The target is the transposase InsN from Gammaproteobacteria, and the sequence used here may be just one domain of the protein.

Target sequence: MKKRNFSAEFKRESAQLVVDQNYTVADAAKAMDAGLSTMTRWVKQLRDARQGKTPKASPMTLEQIEIRELRKKLQRIEIDNEILKNCP

The starting design is a 92-residue helical minibinder: PSLRELGRRGLEAFRRIRNSRSPREAFREFLRELLRENGLEDLPELGIEVLDAIVAELVRHEHEFGEEYEPAFDEIFDVIDEVLERLRRRLQ

The two are predicted to dock like this:
Amino acid sequence: MKKRNFSAEFKRESAQLVVDQNYTVADAAKAMDAGLSTMTRWVKQLRDARQGKTPKASPMTLEQIEIRELRKKLQRIEIDNEILKNCP
Amino acid sequence: PSLRELGRRGLEAFRRIRNSRSPREAFREFLRELLRENGLEDLPELGIEVLDAIVAELVRHEHEFGEEYEPAFDEIFDVIDEVLERLRRRLQ
Repeated sequence: MKKRNFSAEFKRESAQLVVDQNYTVADAAKAMDAGLSTMTRWVKQLRDARQGKTPKASPMTLEQIEIRELRKKLQRIEIDNEILKNCP
Repeated sequence: PSLRELGRRGLEAFRRIRNSRSPREAFREFLRELLRENGLEDLPELGIEVLDAIVAELVRHEHEFGEEYEPAFDEIFDVIDEVLERLRRRLQ
């Protein structure tokens, strides 16, 4: 009953927020009401589908580093946003 | 056991439970026992690292499974996210 089945289209559209529209994984997960690790999986699925001809030797660690850097920026923005939202 | 070995155990657990009646509940039990057996119930930072290692291993090998297993993957990633959220709350 509480089982959630996601269509392939929903997964693809959710991952497109990250790949195509510069959402962080955390922001996309929140927007689509999906978990963080779930969104990470869907983003990889989309990138693999689009990059089937891309060399695999090195770029995966760079992608992980970029995700990590984007998370750091998100945290800084969230802190700044909380400061700006001093009013209730 | 190393984080890599624990991640691999997560993959092996999925291989055992993917056809079960409730992959969600089976994987929840697996994670609970894994954290308990490795003394991680009181160490949420390390528990998060273990779950991240499990996620990495599952994602690395998901191409080995057919599309019929996508619902099982959805279920166990729901569980992983539930446990991660719980561990994150304990760090506050």

The site combines the target's N-terminal loop (K2 to F6), the helical residue K11, and G35 with the helix that follows it, from L36 to Q45. It is rich in lysine and arginine, with small polar residues near the start of that helix. The binder meets it with helices 3 and 4.

All structures here are modeled, and every effect on binding is a computed estimate that no experiment has tested. Each trial is built on and compared with the baseline, meaning the best design up to that point.

## Trial 1: F77W

The binder bearing F77W is predicted to stick to the target less well than the baseline. F77, on binder helix 4, rests against target S37, T38 and R41. With tryptophan there, the model finds no reliable placement for the binder. The larger indole may not fit the space that the phenyl ring occupies.

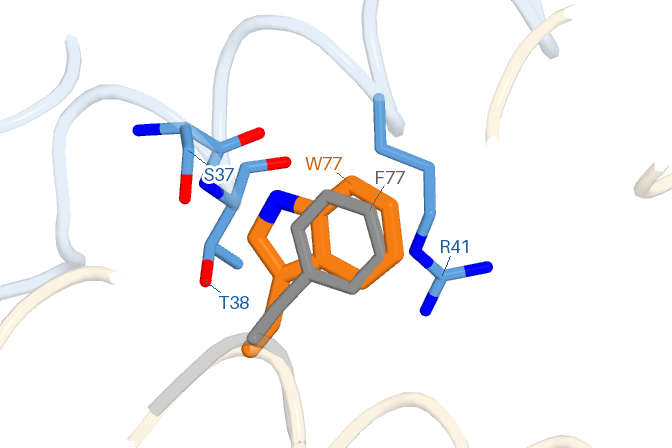
F77W near target S37, T38 and R41, with the old side chain in gray, the new one in orange and target residues in blue. The close-ups each come from a single predicted structure, whose polar contacts are dashed; the text goes by what most predictions agree on, which may be fewer bonds.

## Trial 2: F77Y, D78E, D81Y

After F77Y, D78E and D81Y, all on helix 4, predicted affinity is reduced. In the baseline, binder D81 lies against target G35 and S37 and hydrogen-bonds to the backbone of L36, S37 and T38 and to the S37 and T38 side chains. This resembles helix capping, in which a carboxylate accepts bonds from the exposed amides at a helix's start.

The variant docks differently. Y81 meets target V25 and L36 and bonds to T40, while Y77 leaves T38 and R41 for L36 and T40, keeping S37. Position 78 only grazes the target in either design. Losing the cap is a plausible cause, though it is not tested alone.

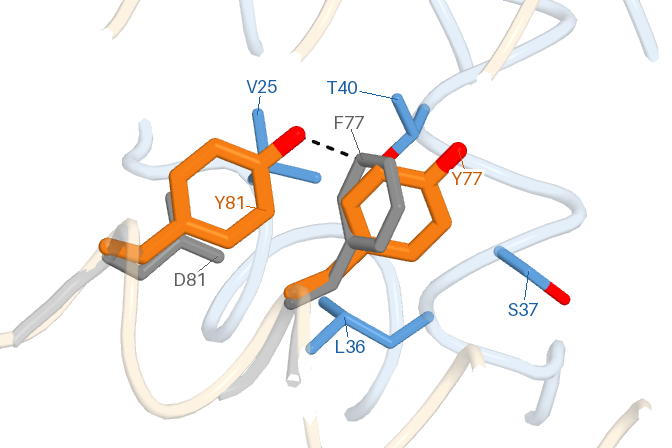
D81Y and F77Y with target V25, L36, S37 and T40.

## Trial 3: E62K, F77Y, I80M

The variant with E62K, F77Y and I80M is predicted to perform far worse than the baseline, and its pose is uncertain. E62, on binder helix 3, forms a salt bridge with target R41 and a hydrogen bond with Q45, so a lysine would face a like charge. Y77 adds a hydroxyl to a ring at the interface, and M80 replaces an isoleucine that only brushes target S37. Charge repulsion is the readiest explanation, but any of the substitutions could contribute.

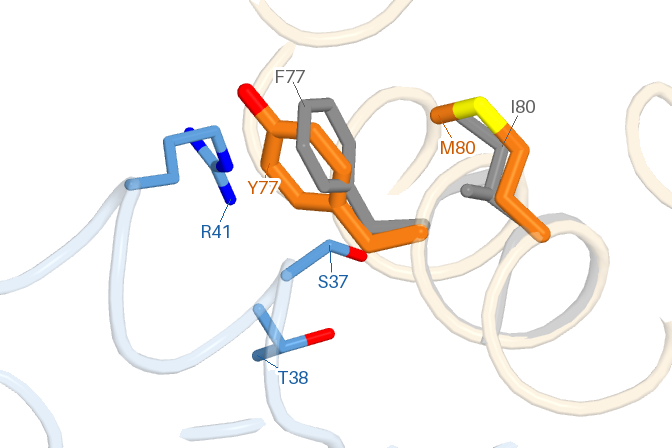
F77Y and I80M with target S37, T38 and R41.

## Trial 4: D74F

With D74F, the binder is expected to bind far less strongly. D74, on helix 4, sits against target F6 and forms salt bridges with K11 and R41. The variant has no dependable pose. Although F6 might seem to invite an aromatic partner, this single substitution suggests that neutralizing the basic residues matters more, or that a ring has no room here.

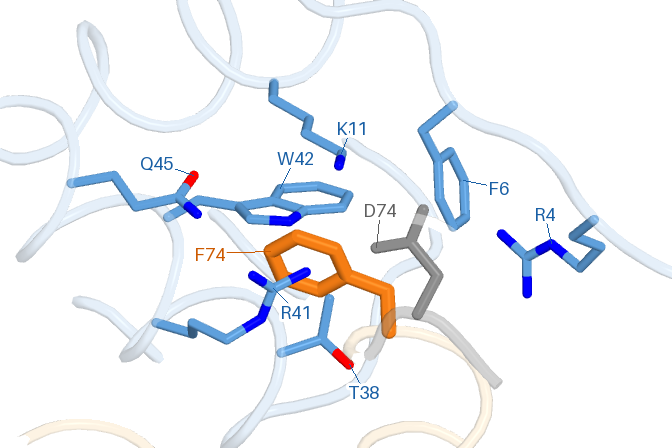
D74F among target residues including F6, K11 and R41.

## Trial 5: V59D, D81Q

Together, V59D and D81Q are a large predicted loss for binding, and no well-defined complex emerges. V59, on binder helix 3, lies against target R41 and K44. Aspartate would complement their charge but give up nonpolar contact with their long side chains. Glutamine at binder position 81 is longer than aspartate and neutral, so it is probably a poorer helix cap. The two effects cannot be separated.

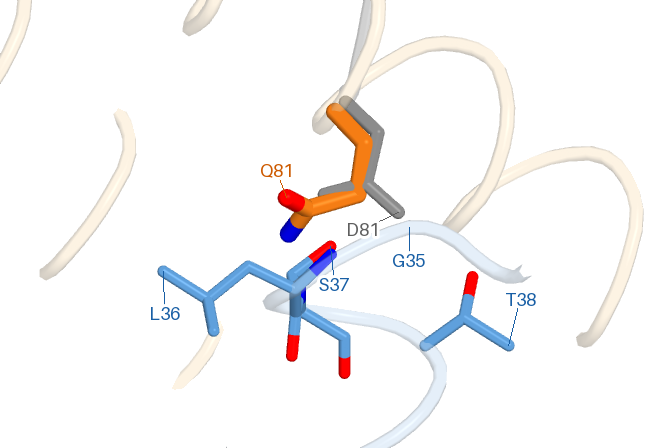
D81Q with target G35, L36, S37 and T38.

## Trial 6: E75A

The binder bearing E75A is predicted to hold the target about as well as the baseline. Alanine gives up this helix 4 position's packing and salt bridge with target K3. The binder moves somewhat, and its D74 loses touch with target F6. Those contacts appear dispensable in this design, perhaps because K3 lies in a flexible, exposed tail. The substitution is not kept.

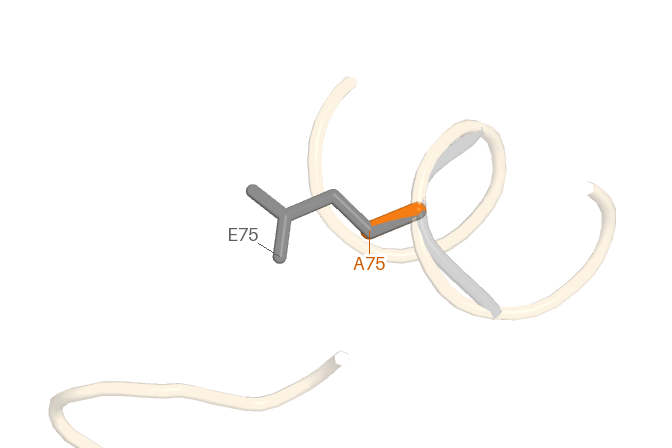
E75A, with no target residue close enough to be drawn.

## Trial 7: V59A, E62K

Predicted affinity after V59A and E62K is much reduced, and the binder cannot be placed reliably. Alanine offers less surface to target R41 and K44, while lysine replaces the acid that pairs with R41 and bonds to Q45. E62K has now appeared in two large losses, which supports the repulsion argument without isolating it.

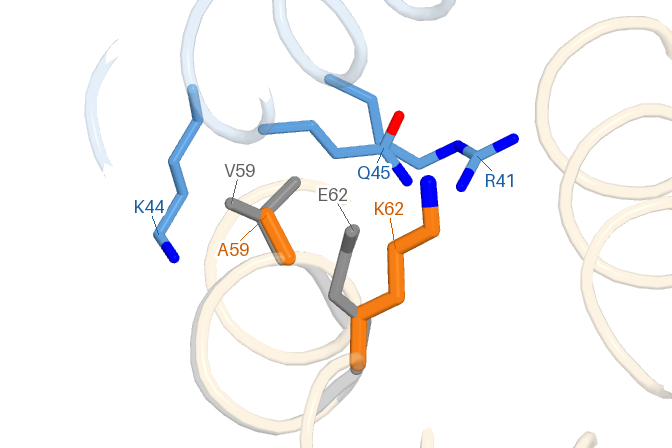
E62K and V59A with target R41, K44 and Q45.

## Trial 8: E75L, F77L, D81Y

Against the target, the variant with E75L, F77L and D81Y is modeled as far worse than the baseline, with no trustworthy pose. It removes the salt bridge to target K3, the aromatic ring against S37, T38 and R41, and the capping carboxylate. Since trial 6 tolerates losing the K3 bridge, binder positions 77 and 81 are the likelier causes.

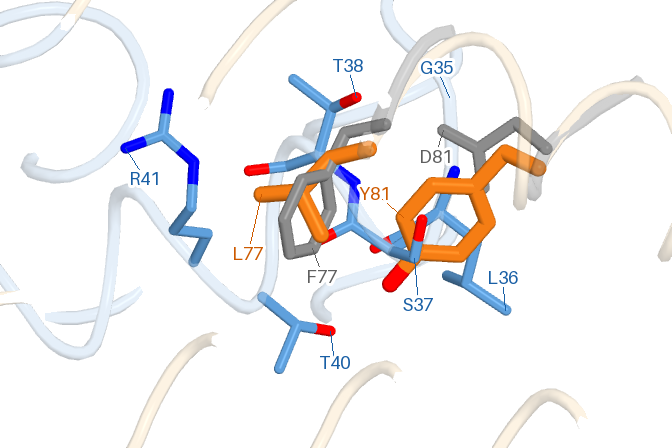
D81Y and F77L with target G35 to T38, T40 and R41.

## Trial 9: P71E

With P71E, the binder is expected to bind more strongly, and this variant becomes the baseline. Neither residue at this helix 4 position makes a lasting contact with the target here. The binder settles a little differently, and its D74 no longer rests on target F6, so the contacts do not explain the gain. Added negative charge near the target's basic tail may help, as may a change in the local backbone once the proline is gone.

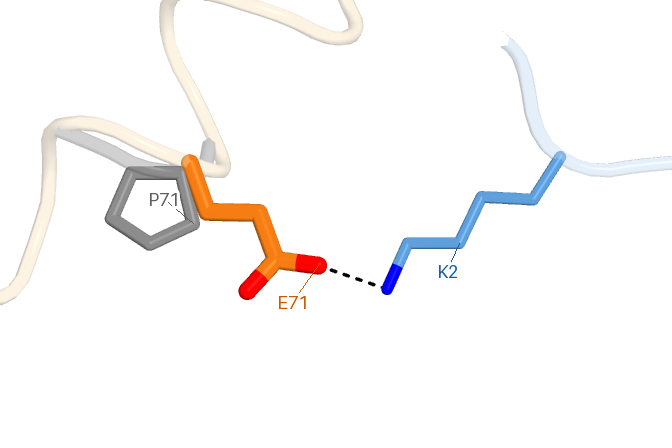
P71E with target K2.

## Trial 10: D78Q

D78Q is a predicted gain for binding and is carried forward. D78, on helix 4, only skims target T38, whereas Q78 hydrogen-bonds to the backbone of R4 and lies against R4 and F6. Glutamine is longer and its amide can both donate and accept hydrogen bonds, which probably suits the exposed backbone of this loop. As the binder adjusts, its E75 regains packing and a salt bridge with target K3, while its E62 loses packing against Q45.

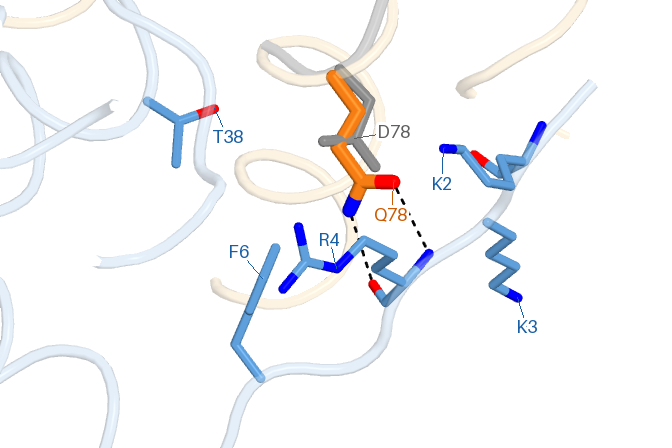
D78Q with target K2, K3, R4, F6 and T38.

## Trial 11: E62V, E70D

The binder bearing E62V and E70D is predicted to stick far less well than the baseline. V62 touches target R41, K44 and Q45 but cannot supply glutamate's salt bridge or hydrogen bond. On helix 4, the shorter D70 keeps its links to R41 and Q45 but loses the salt bridge to K11. In the adjusted pose, binder V59 also meets target T40. The added nonpolar contact apparently cannot make up for the lost polar pairings.

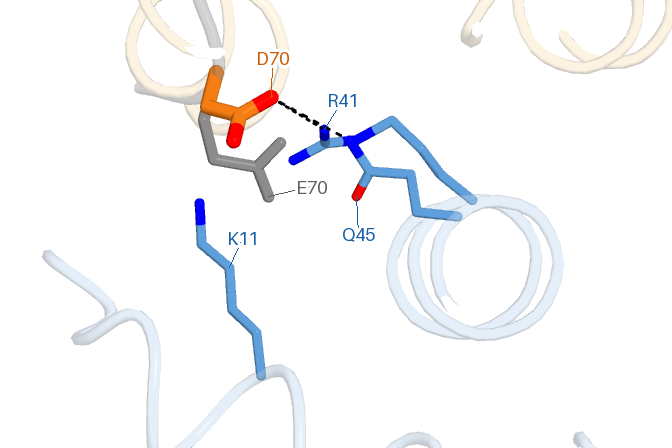
E70D with target K11, R41 and Q45.

## Trial 12: R24N, N38Q, E49K

After R24N, N38Q and E49K, predicted affinity is essentially unchanged, and the baseline stays. R24, on binder helix 2, bonds to the backbone of target K2 and leans on K3, whereas N24 makes only glancing contact with K3 as the binder repositions. Binder positions 38 (helix 2) and 49 (helix 3) have no persistent target contact before or after. As in trial 6, contacts at the tip of the tail seem to count for little.

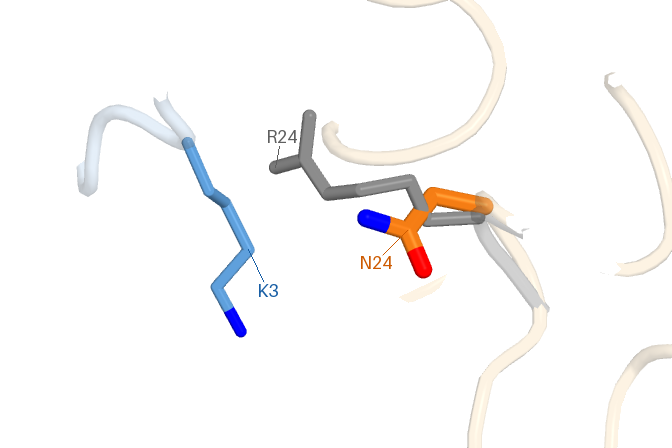
R24N with target K3.

## Trial 13: S20E, E75D

The variant with S20E and E75D is predicted to outperform the baseline, and both substitutions are kept. Binder position 20, in a loop, stays clear of the target. D75 preserves the packing and salt bridge with target K3, with some movement of the binder. These contacts give no clear reason for the gain. The extra negative charge from E20 could favor this basic site, or the shorter D75 could seat the tail better.

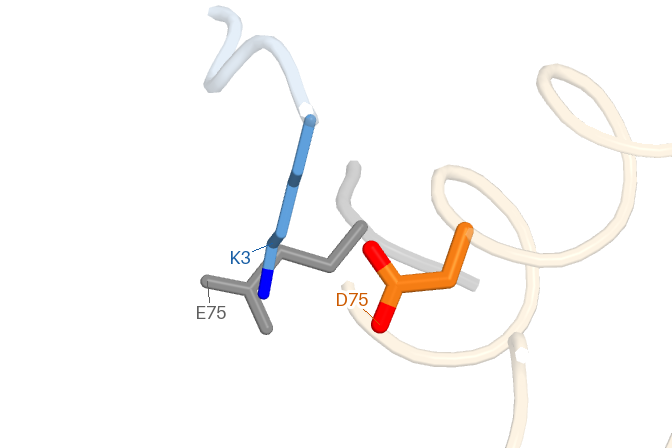
E75D with target K3.

## Trial 14: I17V, D42E, D75A

With I17V, D42E and D75A, the binder is expected to bind far less strongly, and its placement becomes uncertain. Binder I17 (helix 1) and D42 (a loop) have no stable target contacts in the baseline, while D75 pairs with target K3. Alanine at 75 is tolerated in trial 6, so the lost bridge is not a sufficient explanation. It may matter more in this later design, or the other substitutions may disturb the binder's fold.

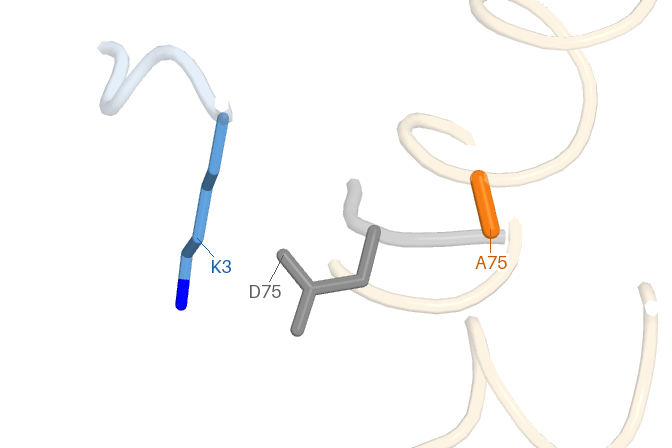
D75A with target K3.

## Trial 15: R9E, L46A, V59L

The combination of R9E, L46A and V59L is a predicted gain for binding and becomes the baseline. L59 still lies against target R41 and K44, and its backbone now hydrogen-bonds to K44. With the change in seating, binder F73 loses contact with R41. Binder positions 9 (helix 1) and 46 (helix 3) do not engage the target. Leucine may fit the long basic side chains better than valine, but R9E also makes the binder more negative, so the credit cannot be assigned.

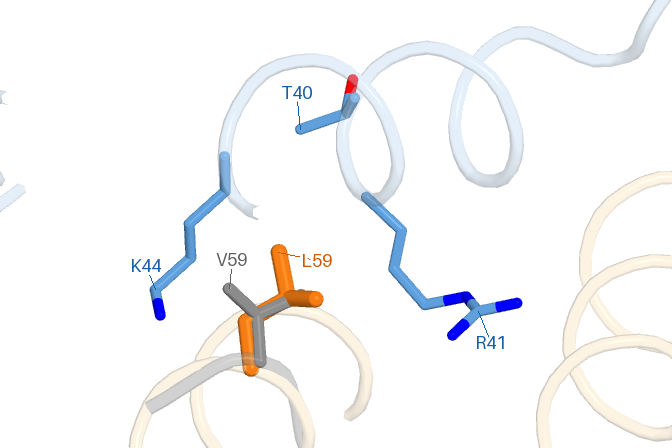
V59L with target T40, R41 and K44.

## Trial 16: E70D, D81H, E82A

The binder bearing E70D, D81H and E82A is predicted to hold the target far less well than the baseline. It adopts another pose, in which D70 keeps none of E70's links to target K11, R41 and Q45. H81 leaves the helix cap to contact V25, L36 and T40, bonding to T40 much as Y81 does in trial 2. Binder position 82, also on helix 4, has no lasting target contact either way. Altering positions 70 and 81 together probably removes too much of what orients the binder.

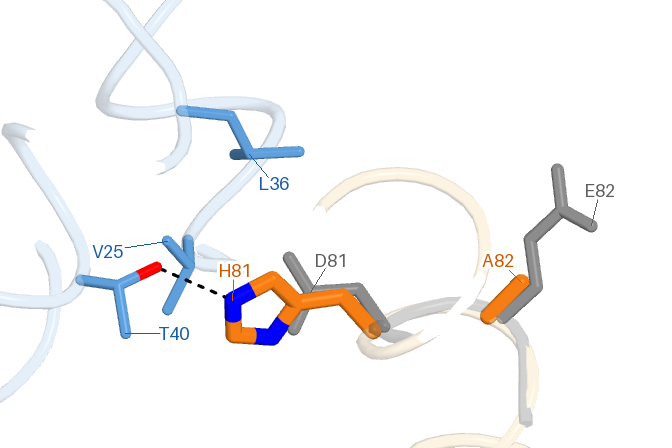
D81H and E82A with target V25, L36 and T40.

## The final design

The best design overall comes from trial 15. It carries R9E, S20E, L46A, V59L, P71E, E75D and D78Q, has a confidently modeled interface, and is predicted to bind far better than the start. In this complex, binder E71 also forms a salt bridge with target K3.

Final sequence: PSLRELGREGLEAFRRIRNERSPREAFREFLRELLRENGLEDLPEAGIEVLDAIVAELLRHEHEFGEEYEEAFDDIFQVIDEVLERLRRRLQ

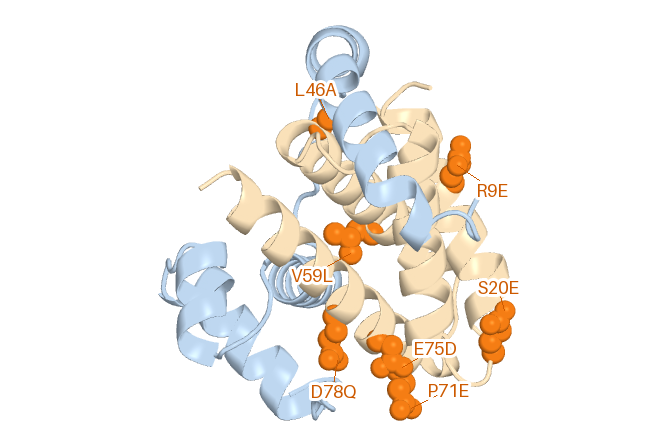
The whole final complex, with the target in pale blue, the binder in pale orange and side chains that differ from the start as orange spheres.

## What this target wants

The predictions favor a cluster of acids around target R41. Binder E62 and E70 pair with R41 and bond to Q45, and E70 and D74 reach K11, with D74 also engaging R41. At the start of the same target helix, they favor aspartate at binder position 81 to cap L36 to T38. Nonpolar contact comes from F77 against S37, T38 and R41, V55 against S37, and leucine at 59 against R41 and K44.

Along the target's N-terminal loop, the models prefer glutamine at binder position 78, bonding to the R4 backbone. Acids at 71 and 75 suit K3, though the evidence that those bridges are needed is mixed. Added negative charge accompanies most of the predicted gains, but D78Q shows that a well-placed neutral group can beat an acid.

The clearest things to avoid are phenylalanine at binder position 74 and tryptophan at 77, each predicted to weaken binding on its own. Every variant that replaces E62, shortens E70, replaces D81, or puts alanine or aspartate at 59 also fares worse in the models, although always alongside other substitutions.